The target is a Dabb family protein from Mycetocola.

Target sequence: MTVRHFVTWKLAAEDAATRAADAEGIRTNLEALVGVVPGLRALSVHANTLYPENNWDIILESELDDAEALAAYQVHPEHLKVVEYVKPRVTERASIDFAV

Starting antibody Fv, with each chain numbered sequentially: VH: EVKLHQSGAELVNPGASVKISCKAPGYTFGDNLREWVKQRPGHGLEWIGEIFPEYGVTNYNEKFKDKATFTADTSSNTAYMQLSSLTSDDSAVYYCAKDLFAYWGQGTTVTVSS VL: DIELTQSPSSMYASLGERVTITCKASQDVKYMFNWFQQKPGKSPKTLIYHADTLADGVPSRFSGSGSGQDYSLIISSLEFEDMGIYYCLQSFGTPSTFGGGTKLELK

Structure prediction before any mutation:
Amino acid sequence: MTVRHFVTWKLAAEDAATRAADAEGIRTNLEALVGVVPGLRALSVHANTLYPENNWDIILESELDDAEALAAYQVHPEHLKVVEYVKPRVTERASIDFAV
Amino acid sequence: EVKLHQSGAELVNPGASVKISCKAPGYTFGDNLREWVKQRPGHGLEWIGEIFPEYGVTNYNEKFKDKATFTADTSSNTAYMQLSSLTSDDSAVYYCAKDLFAYWGQGTTVTVSS
Amino acid sequence: DIELTQSPSSMYASLGERVTITCKASQDVKYMFNWFQQKPGKSPKTLIYHADTLADGVPSRFSGSGSGQDYSLIISSLEFEDMGIYYCLQSFGTPSTFGGGTKLELK
Repeated sequence: MTVRHFVTWKLAAEDAATRAADAEGIRTNLEALVGVVPGLRALSVHANTLYPENNWDIILESELDDAEALAAYQVHPEHLKVVEYVKPRVTERASIDFAV
Repeated sequence: EVKLHQSGAELVNPGASVKISCKAPGYTFGDNLREWVKQRPGHGLEWIGEIFPEYGVTNYNEKFKDKATFTADTSSNTAYMQLSSLTSDDSAVYYCAKDLFAYWGQGTTVTVSS
Repeated sequence: DIELTQSPSSMYASLGERVTITCKASQDVKYMFNWFQQKPGKSPKTLIYHADTLADGVPSRFSGSGSGQDYSLIISSLEFEDMGIYYCLQSFGTPSTFGGGTKLELK
């Protein structure tokens, strides 16, 4: 069963230039995991472009081979390194995972 | 200021093992990543590897995978590196670092006698 | 391994001078890039992490910039205490790798 993994964050920075740079850094580092982490089929990151006063700031959407692949992804050393990069740049995180 | 404290200098015989410790302040909970680096004159700095103590995950430079072993004690915020089967090539200053090299320890000199 | 080419390997500069040290990576390192200083007989001290973030306790005359493969460390007005060896470092790839260093000496 293919698994979809979605994560959304609120950025920590307040000024527009820093927020844009942080979003780009988060996107490029997460997207680079495709082809590195076994079982990660696709991963893309998008910045929110509408209703900034209501909406969260960035979203990750990804697809993994199965639940085992998702579990392995979460503890993969390359992913954990990206987590260390993301942590100081965000204040809140939410996620949804489901099989398809 | 976060300060990493490493164990003291070691003078050891060839073939022996040594275990270097690296302690972070207790109030830095939630902090997972510890990195290890070797520095010798004429050889620059070399990344040995890293440990994510919260997850029990290690990642080694292929060059050092048979030389170094990482462990950690999360209750004391202390990471360890054991170096085995020591030779003169292992004589160096060893550093630990934290959080993608945001902070560095003071270094531990290992001298392997002839 | 990702190779870092640091320039210059050594330089002389005067007090008050603006100093720029550069580092080029063999591939995009996605802002996972640090600058640190090491004085003779001392441990490394991180100056800049994540390409442009000033580390705690580092004077504001230090700054970092760059993206992709090209990164710079800037000292806006050199002070006597800034003498030492400066290194770049990337942590995007495995293994993490280091530049060859830049020895900064007073002119």

None of these binders has been made or assayed, so every structure and binding effect is a prediction.

## Step 1: heavy L100R and light F92E

Heavy L100 rests against target K81, E84 and Y85, while light F92 touches target A32 and hydrogen-bonds to K81 through its backbone. The binder with L100R and F92E is predicted to fall far short of the parent, here the starting design. No reliable pose emerges. Charging two hydrophobic contacts may cost more in desolvation than it returns.

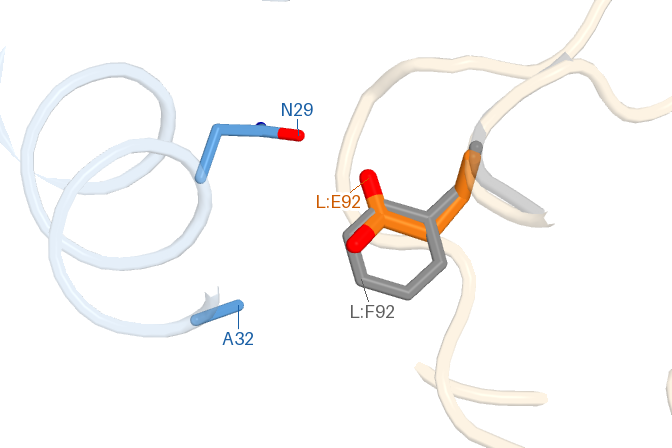
Light F92E near target N29 and A32, overlaid on the parent's pose, with the old side chain gray, the new one orange and target residues blue. Dashes in these pictures mark polar contacts in a single prediction; the discussion ignores those that don't recur across predictions.

## Step 2: heavy L100F and light M32F

Heavy L100 shares target K81 and Y85 with light M32, which also reaches N29. Modelling phenylalanine at both positions gives impaired binding. F100 loses E84 and F32 retains only N29, suggesting that rigid rings fit here less well than aliphatic chains. New salt bridges from heavy E50 and E54 to target K81 and K87 apparently do not compensate.

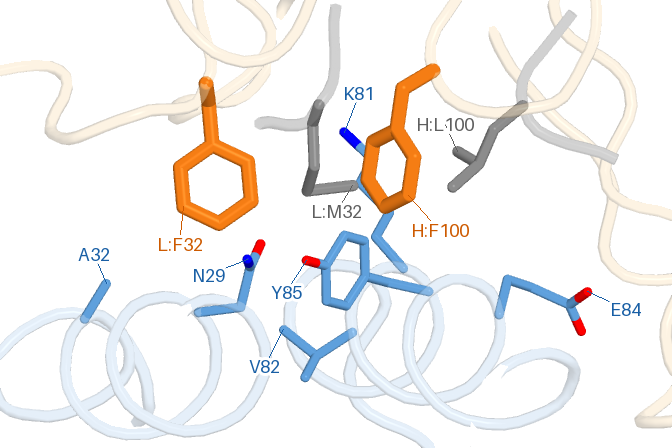
Heavy L100F and light M32F among target N29, K81, E84 and Y85.

## Step 3: light K30R and T53N

Light K30 lies along target T28 and N29, with a backbone hydrogen bond to N29, and light T53 grazes R89. Against the parent, K30R with T53N is computed to bind better, and becomes the new parent. R30 keeps the lysine's contacts and extends to A32, while N53 remains marginal. The broader guanidinium group may cover more of the helix, although neither mutation is tried alone.

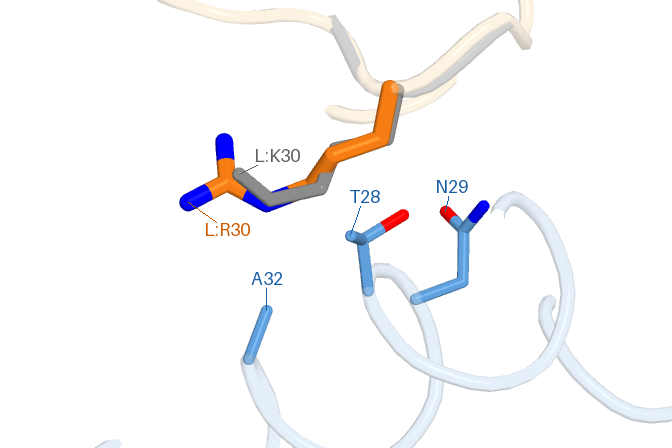
Light K30R beside target T28, N29 and A32.

## Step 4: heavy Y55L and light Y31R

Heavy Y55 contacts target L80, and light Y31 covers E24, G25 and Y85. Swap in Y55L and Y31R, and the predicted binder ends up much weaker. Its placement is uncertain. Either ring may matter, particularly Y31, since a flat side chain can lie close to a helix at a glycine.

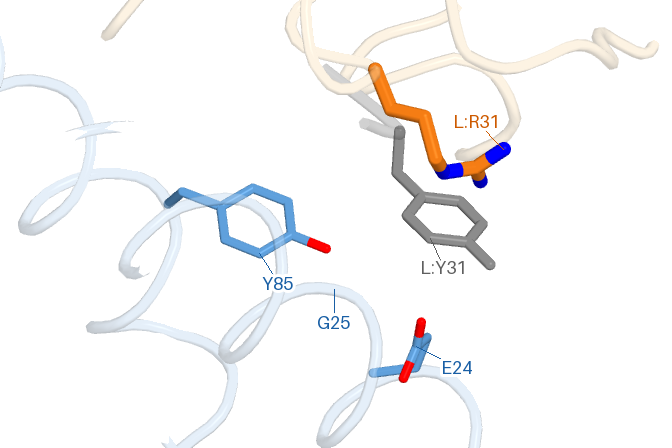
Light Y31R with target E24, G25 and Y85.

## Step 5: heavy F52M and light N53Q

Heavy F52 sits on target L80 and K81, whereas light N53 only brushes R89. The binder with F52M and N53Q is expected to underperform the parent badly. It has no dependable pose. Losing the ring is the likelier cause, given how little N53 touches.

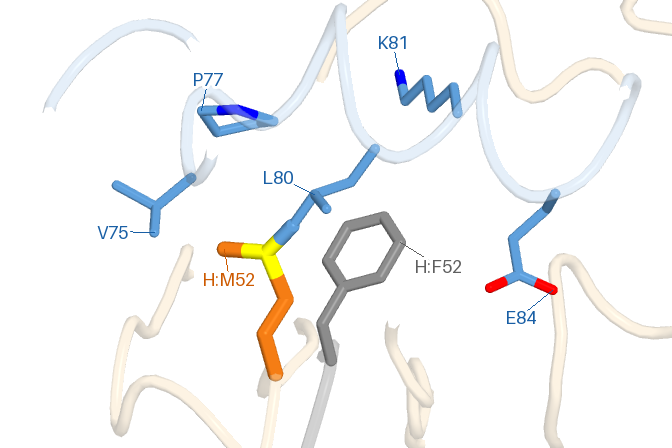
Heavy F52M near target P77, L80 and K81.

## Step 6: heavy L33V and T58F

Heavy L33 leans on target E84, and heavy T58 skims P77. The model indicates poorer binding for L33V with T58F. V33 still meets E84 and F58 finds no lasting partner, so the contacts do little to explain the decline.

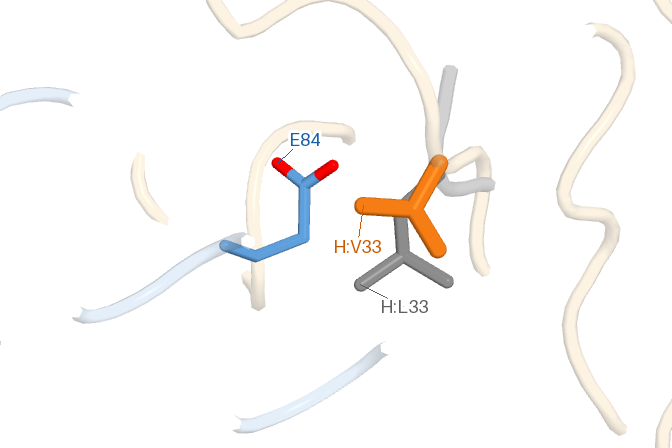
Heavy L33V against target E84.

## Step 7: light G93R and T94S

Light G93 offers a backbone hydrogen bond to target K81, and light T94 hydrogen-bonds to E78 and K81. Compared with the parent, G93R with T94S comes out ahead in predicted binding and is carried forward.

R93 forms a salt bridge with target E78, packs against V36 and hydrogen-bonds to the A32 backbone. S94 preserves the threonine's bonds and adds one from its backbone to E78. Light R30 gives up A32 but hydrogen-bonds to T28, and light Y31 also meets T28. Together these gains appear to outweigh the lost backbone bonds from light positions 91 to 93 to K81. Arginine plausibly suits a site that offers both nonpolar surface and an acidic partner.

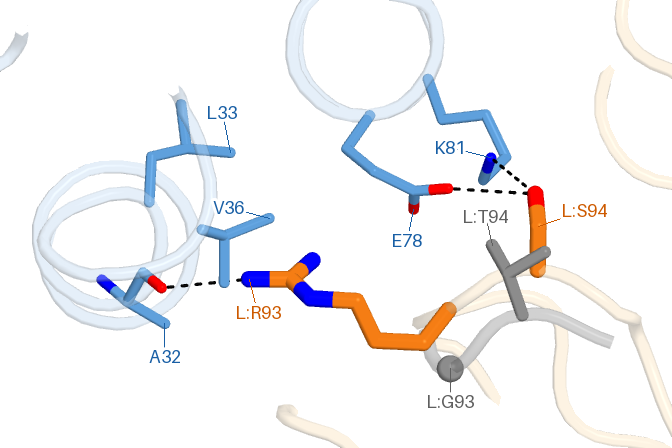
Light G93R and T94S with target A32, V36, E78 and K81.

## Step 8: light S91D and F92L

Light S91 scarcely reaches target K81, and light F92 rests on N29 and A32. Introducing S91D and F92L leaves a weaker binder in the model. The pose shifts, L92 meets A32 and V36, and light R30 loses T28. D91 forms a salt bridge with K81 but also approaches E78, whose like charge may cancel the benefit.

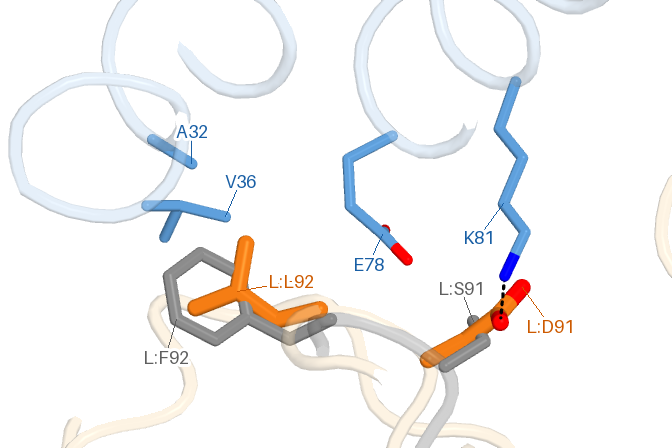
Light S91D and F92L near target A32, V36, E78 and K81, with the parent overlaid on the new pose.

## Step 9: light Y31D and S94H

Light Y31 now lies over target G25 and T28, while light S94 bonds to E78 and K81. The binder with Y31D and S94H is predicted to trail the parent by a wide margin. No convincing pose is found. Aspartate removes the ring, as arginine did in step 4, and histidine may be too bulky for the serine's site.

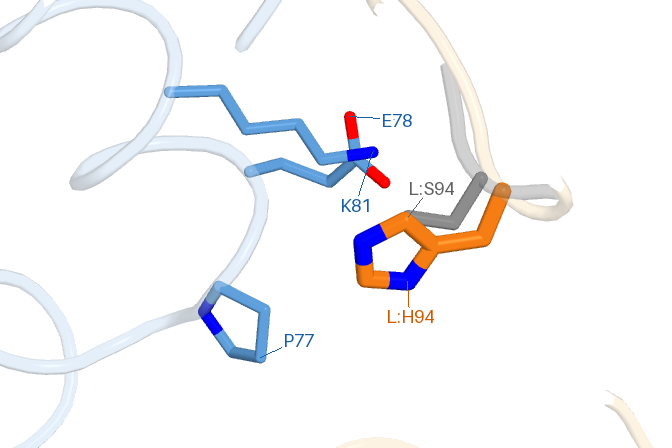
Light S94H beside target P77, E78 and K81.

## Step 10: light R30K and R93G

Light R30 engages target T28 and N29, and light R93 spans A32, V36 and E78. Restoring the original lysine and glycine gives severely impaired binding in the model. K30 lacks the hydrogen bond to T28, and G93 surrenders all the arginine's contacts, although the backbone bonds to K81 return. Because light N53 and S94 remain, the arginines as a pair seem to account for much of the earlier progress.

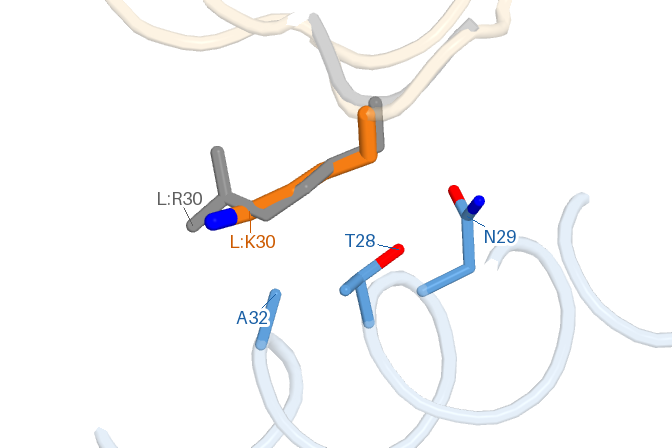
Light R30K with target T28, N29 and A32.

## Step 11: light M32F and S94A

Light M32 touches target N29, K81 and Y85, and light S94 bonds to E78 and K81. Relative to the parent, M32F with S94A is computed to bind far worse. F32 again keeps only N29, A94 makes no hydrogen bonds, and light R30 loses its bonds to T28 and N29. Both methionine's flexibility and serine's hydroxyl may be needed.

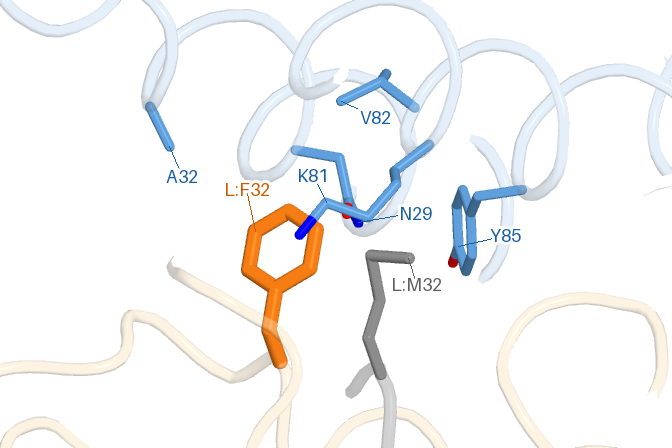
Light M32F near target N29, K81 and Y85.

## Step 12: heavy E50W and light H50W

Heavy E50 forms a salt bridge with target K81, while light H50 packs against Y85 and R89 and hydrogen-bonds to the latter. Put tryptophan at both positions and the expected result is a much weaker binder. The model cannot place it with confidence. The large indoles probably disrupt these polar pairings and may crowd the interface.

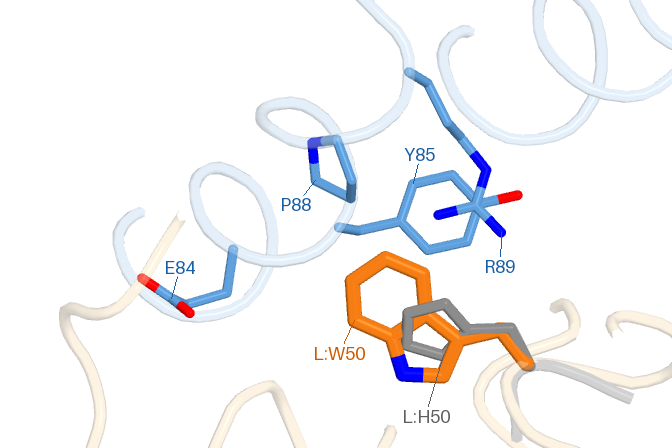
Light H50W with target Y85 and R89.

## Step 13: heavy Y55F and A102K

Heavy Y55 rests on target L80, and heavy A102 has no persistent target contact. The binder with Y55F and A102K is predicted to outbind the parent and replaces it. F55 stays on L80, and K102 likewise has no stable partner. Removing a hydroxyl beside a hydrophobic residue could help, but the unchanged contacts do not reveal which mutation is responsible.

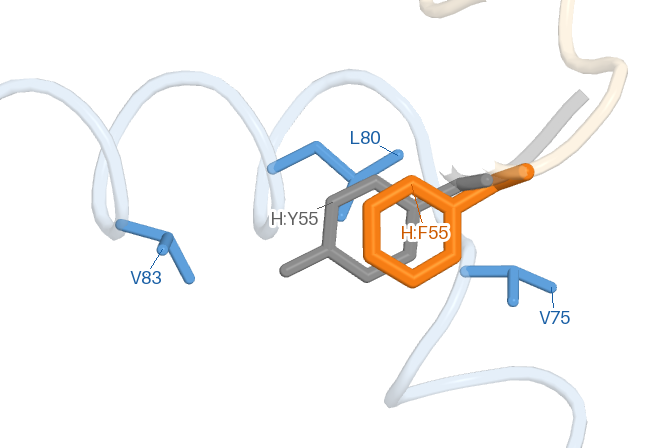
Heavy Y55F near target V75, L80 and V83.

## Step 14: heavy E50F and light Y31L

Heavy E50 pairs with target K81 while lying close to the like-charged E78, and light Y31 covers G25 and T28. Modelling E50F with Y31L points to reduced binding. F50 touches P77 and K81 without a salt bridge, and L31 loses regular contact with the target. Any relief of repulsion seems insufficient to offset these losses.

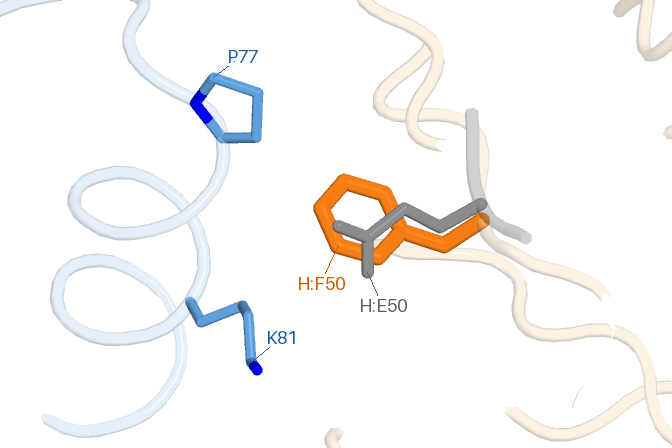
Heavy E50F against target P77 and K81.

## Step 15: heavy G30N and light R30G

Heavy G30 makes no consistent target contact, whereas light R30 holds T28 and N29. Set against the parent, heavy G30N with light R30G is worse in predicted binding. Heavy N30 remains unengaged, and light G30 keeps only the backbone bond to N29. The missing arginine side chain probably matters more than a new hydrogen bond from heavy N32 to target E84.

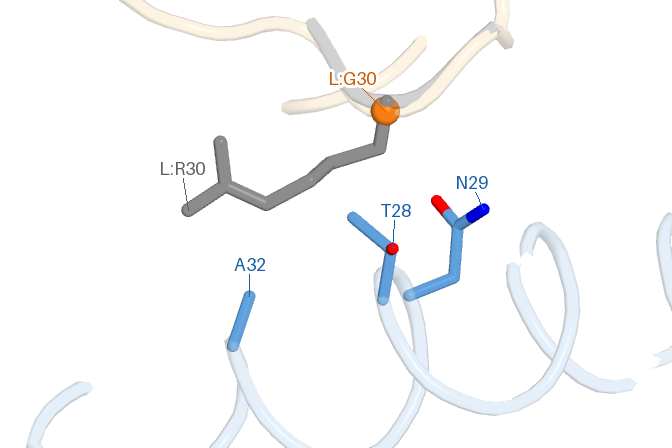
Light R30G beside target T28, N29 and A32.

## Step 16: heavy G30Y and N59Y

Heavy G30 is again free of steady contacts, and heavy N59 touches target P77. Exchange both for tyrosine and the modelled binder becomes far weaker. Y30 finds no partner and Y59 stays on P77, but heavy E50 loses its salt bridge to K81 and light R93 leaves V36. The added bulk may disturb neighbouring interactions.

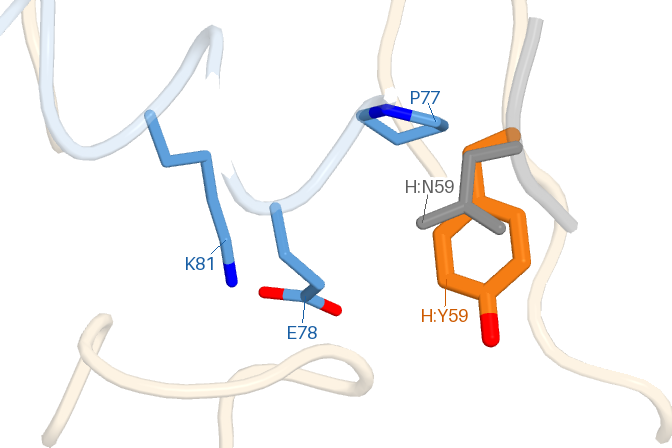
Heavy N59Y near target P77, E78 and K81.

## The final design and the target's preferences

The best design is that of step 13, carrying heavy Y55F and A102K and light K30R, T53N, G93R and T94S. It is predicted to bind far better than the starting antibody, with a confidently modelled interface.

Final sequence: VH: EVKLHQSGAELVNPGASVKISCKAPGYTFGDNLREWVKQRPGHGLEWIGEIFPEFGVTNYNEKFKDKATFTADTSSNTAYMQLSSLTSDDSAVYYCAKDLFKYWGQGTTVTVSS VL: DIELTQSPSSMYASLGERVTITCKASQDVRYMFNWFQQKPGKSPKTLIYHADNLADGVPSRFSGSGSGQDYSLIISSLEFEDMGIYYCLQSFRSPSTFGGGTKLELK

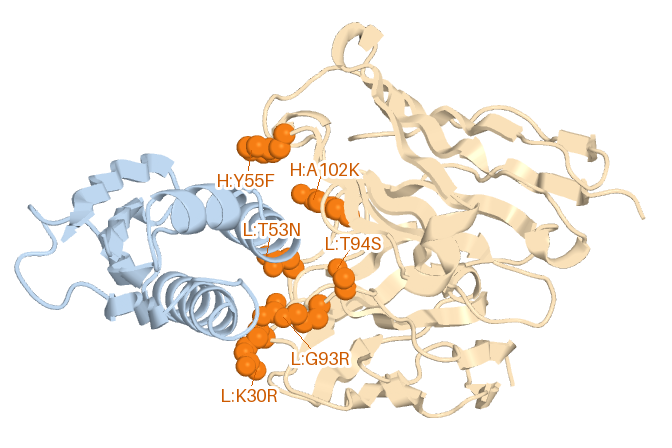
The final complex, with the target pale blue, the binder pale orange and side chains that differ from the start as orange spheres.

The predictions favor a binder that grips two helical stretches of the target, around T28 to A32 and P77 to R89. In the light chain they favor arginine at 30 for T28 and N29, arginine at 93 for A32, V36 and E78, and a small hydroxyl side chain at 94 for E78 and K81. Heavy E50 supplies the countercharge to K81, and light H50 and N53 hydrogen-bond to R89.

Around these polar contacts, the preferred designs keep aromatic rings at heavy 52 and 55 over target L80, and at light 31 and 92 over G25, T28 and A32. Aliphatic heavy L100 and light M32 suit the surface around K81 and Y85.

The predictions argue against charging these packing positions, replacing the aliphatic residues with rings, adding an acid near target E78, and enlarging heavy 50 or 59 or light 50 or 94. Since every step changes two residues, each single-position preference remains an inference.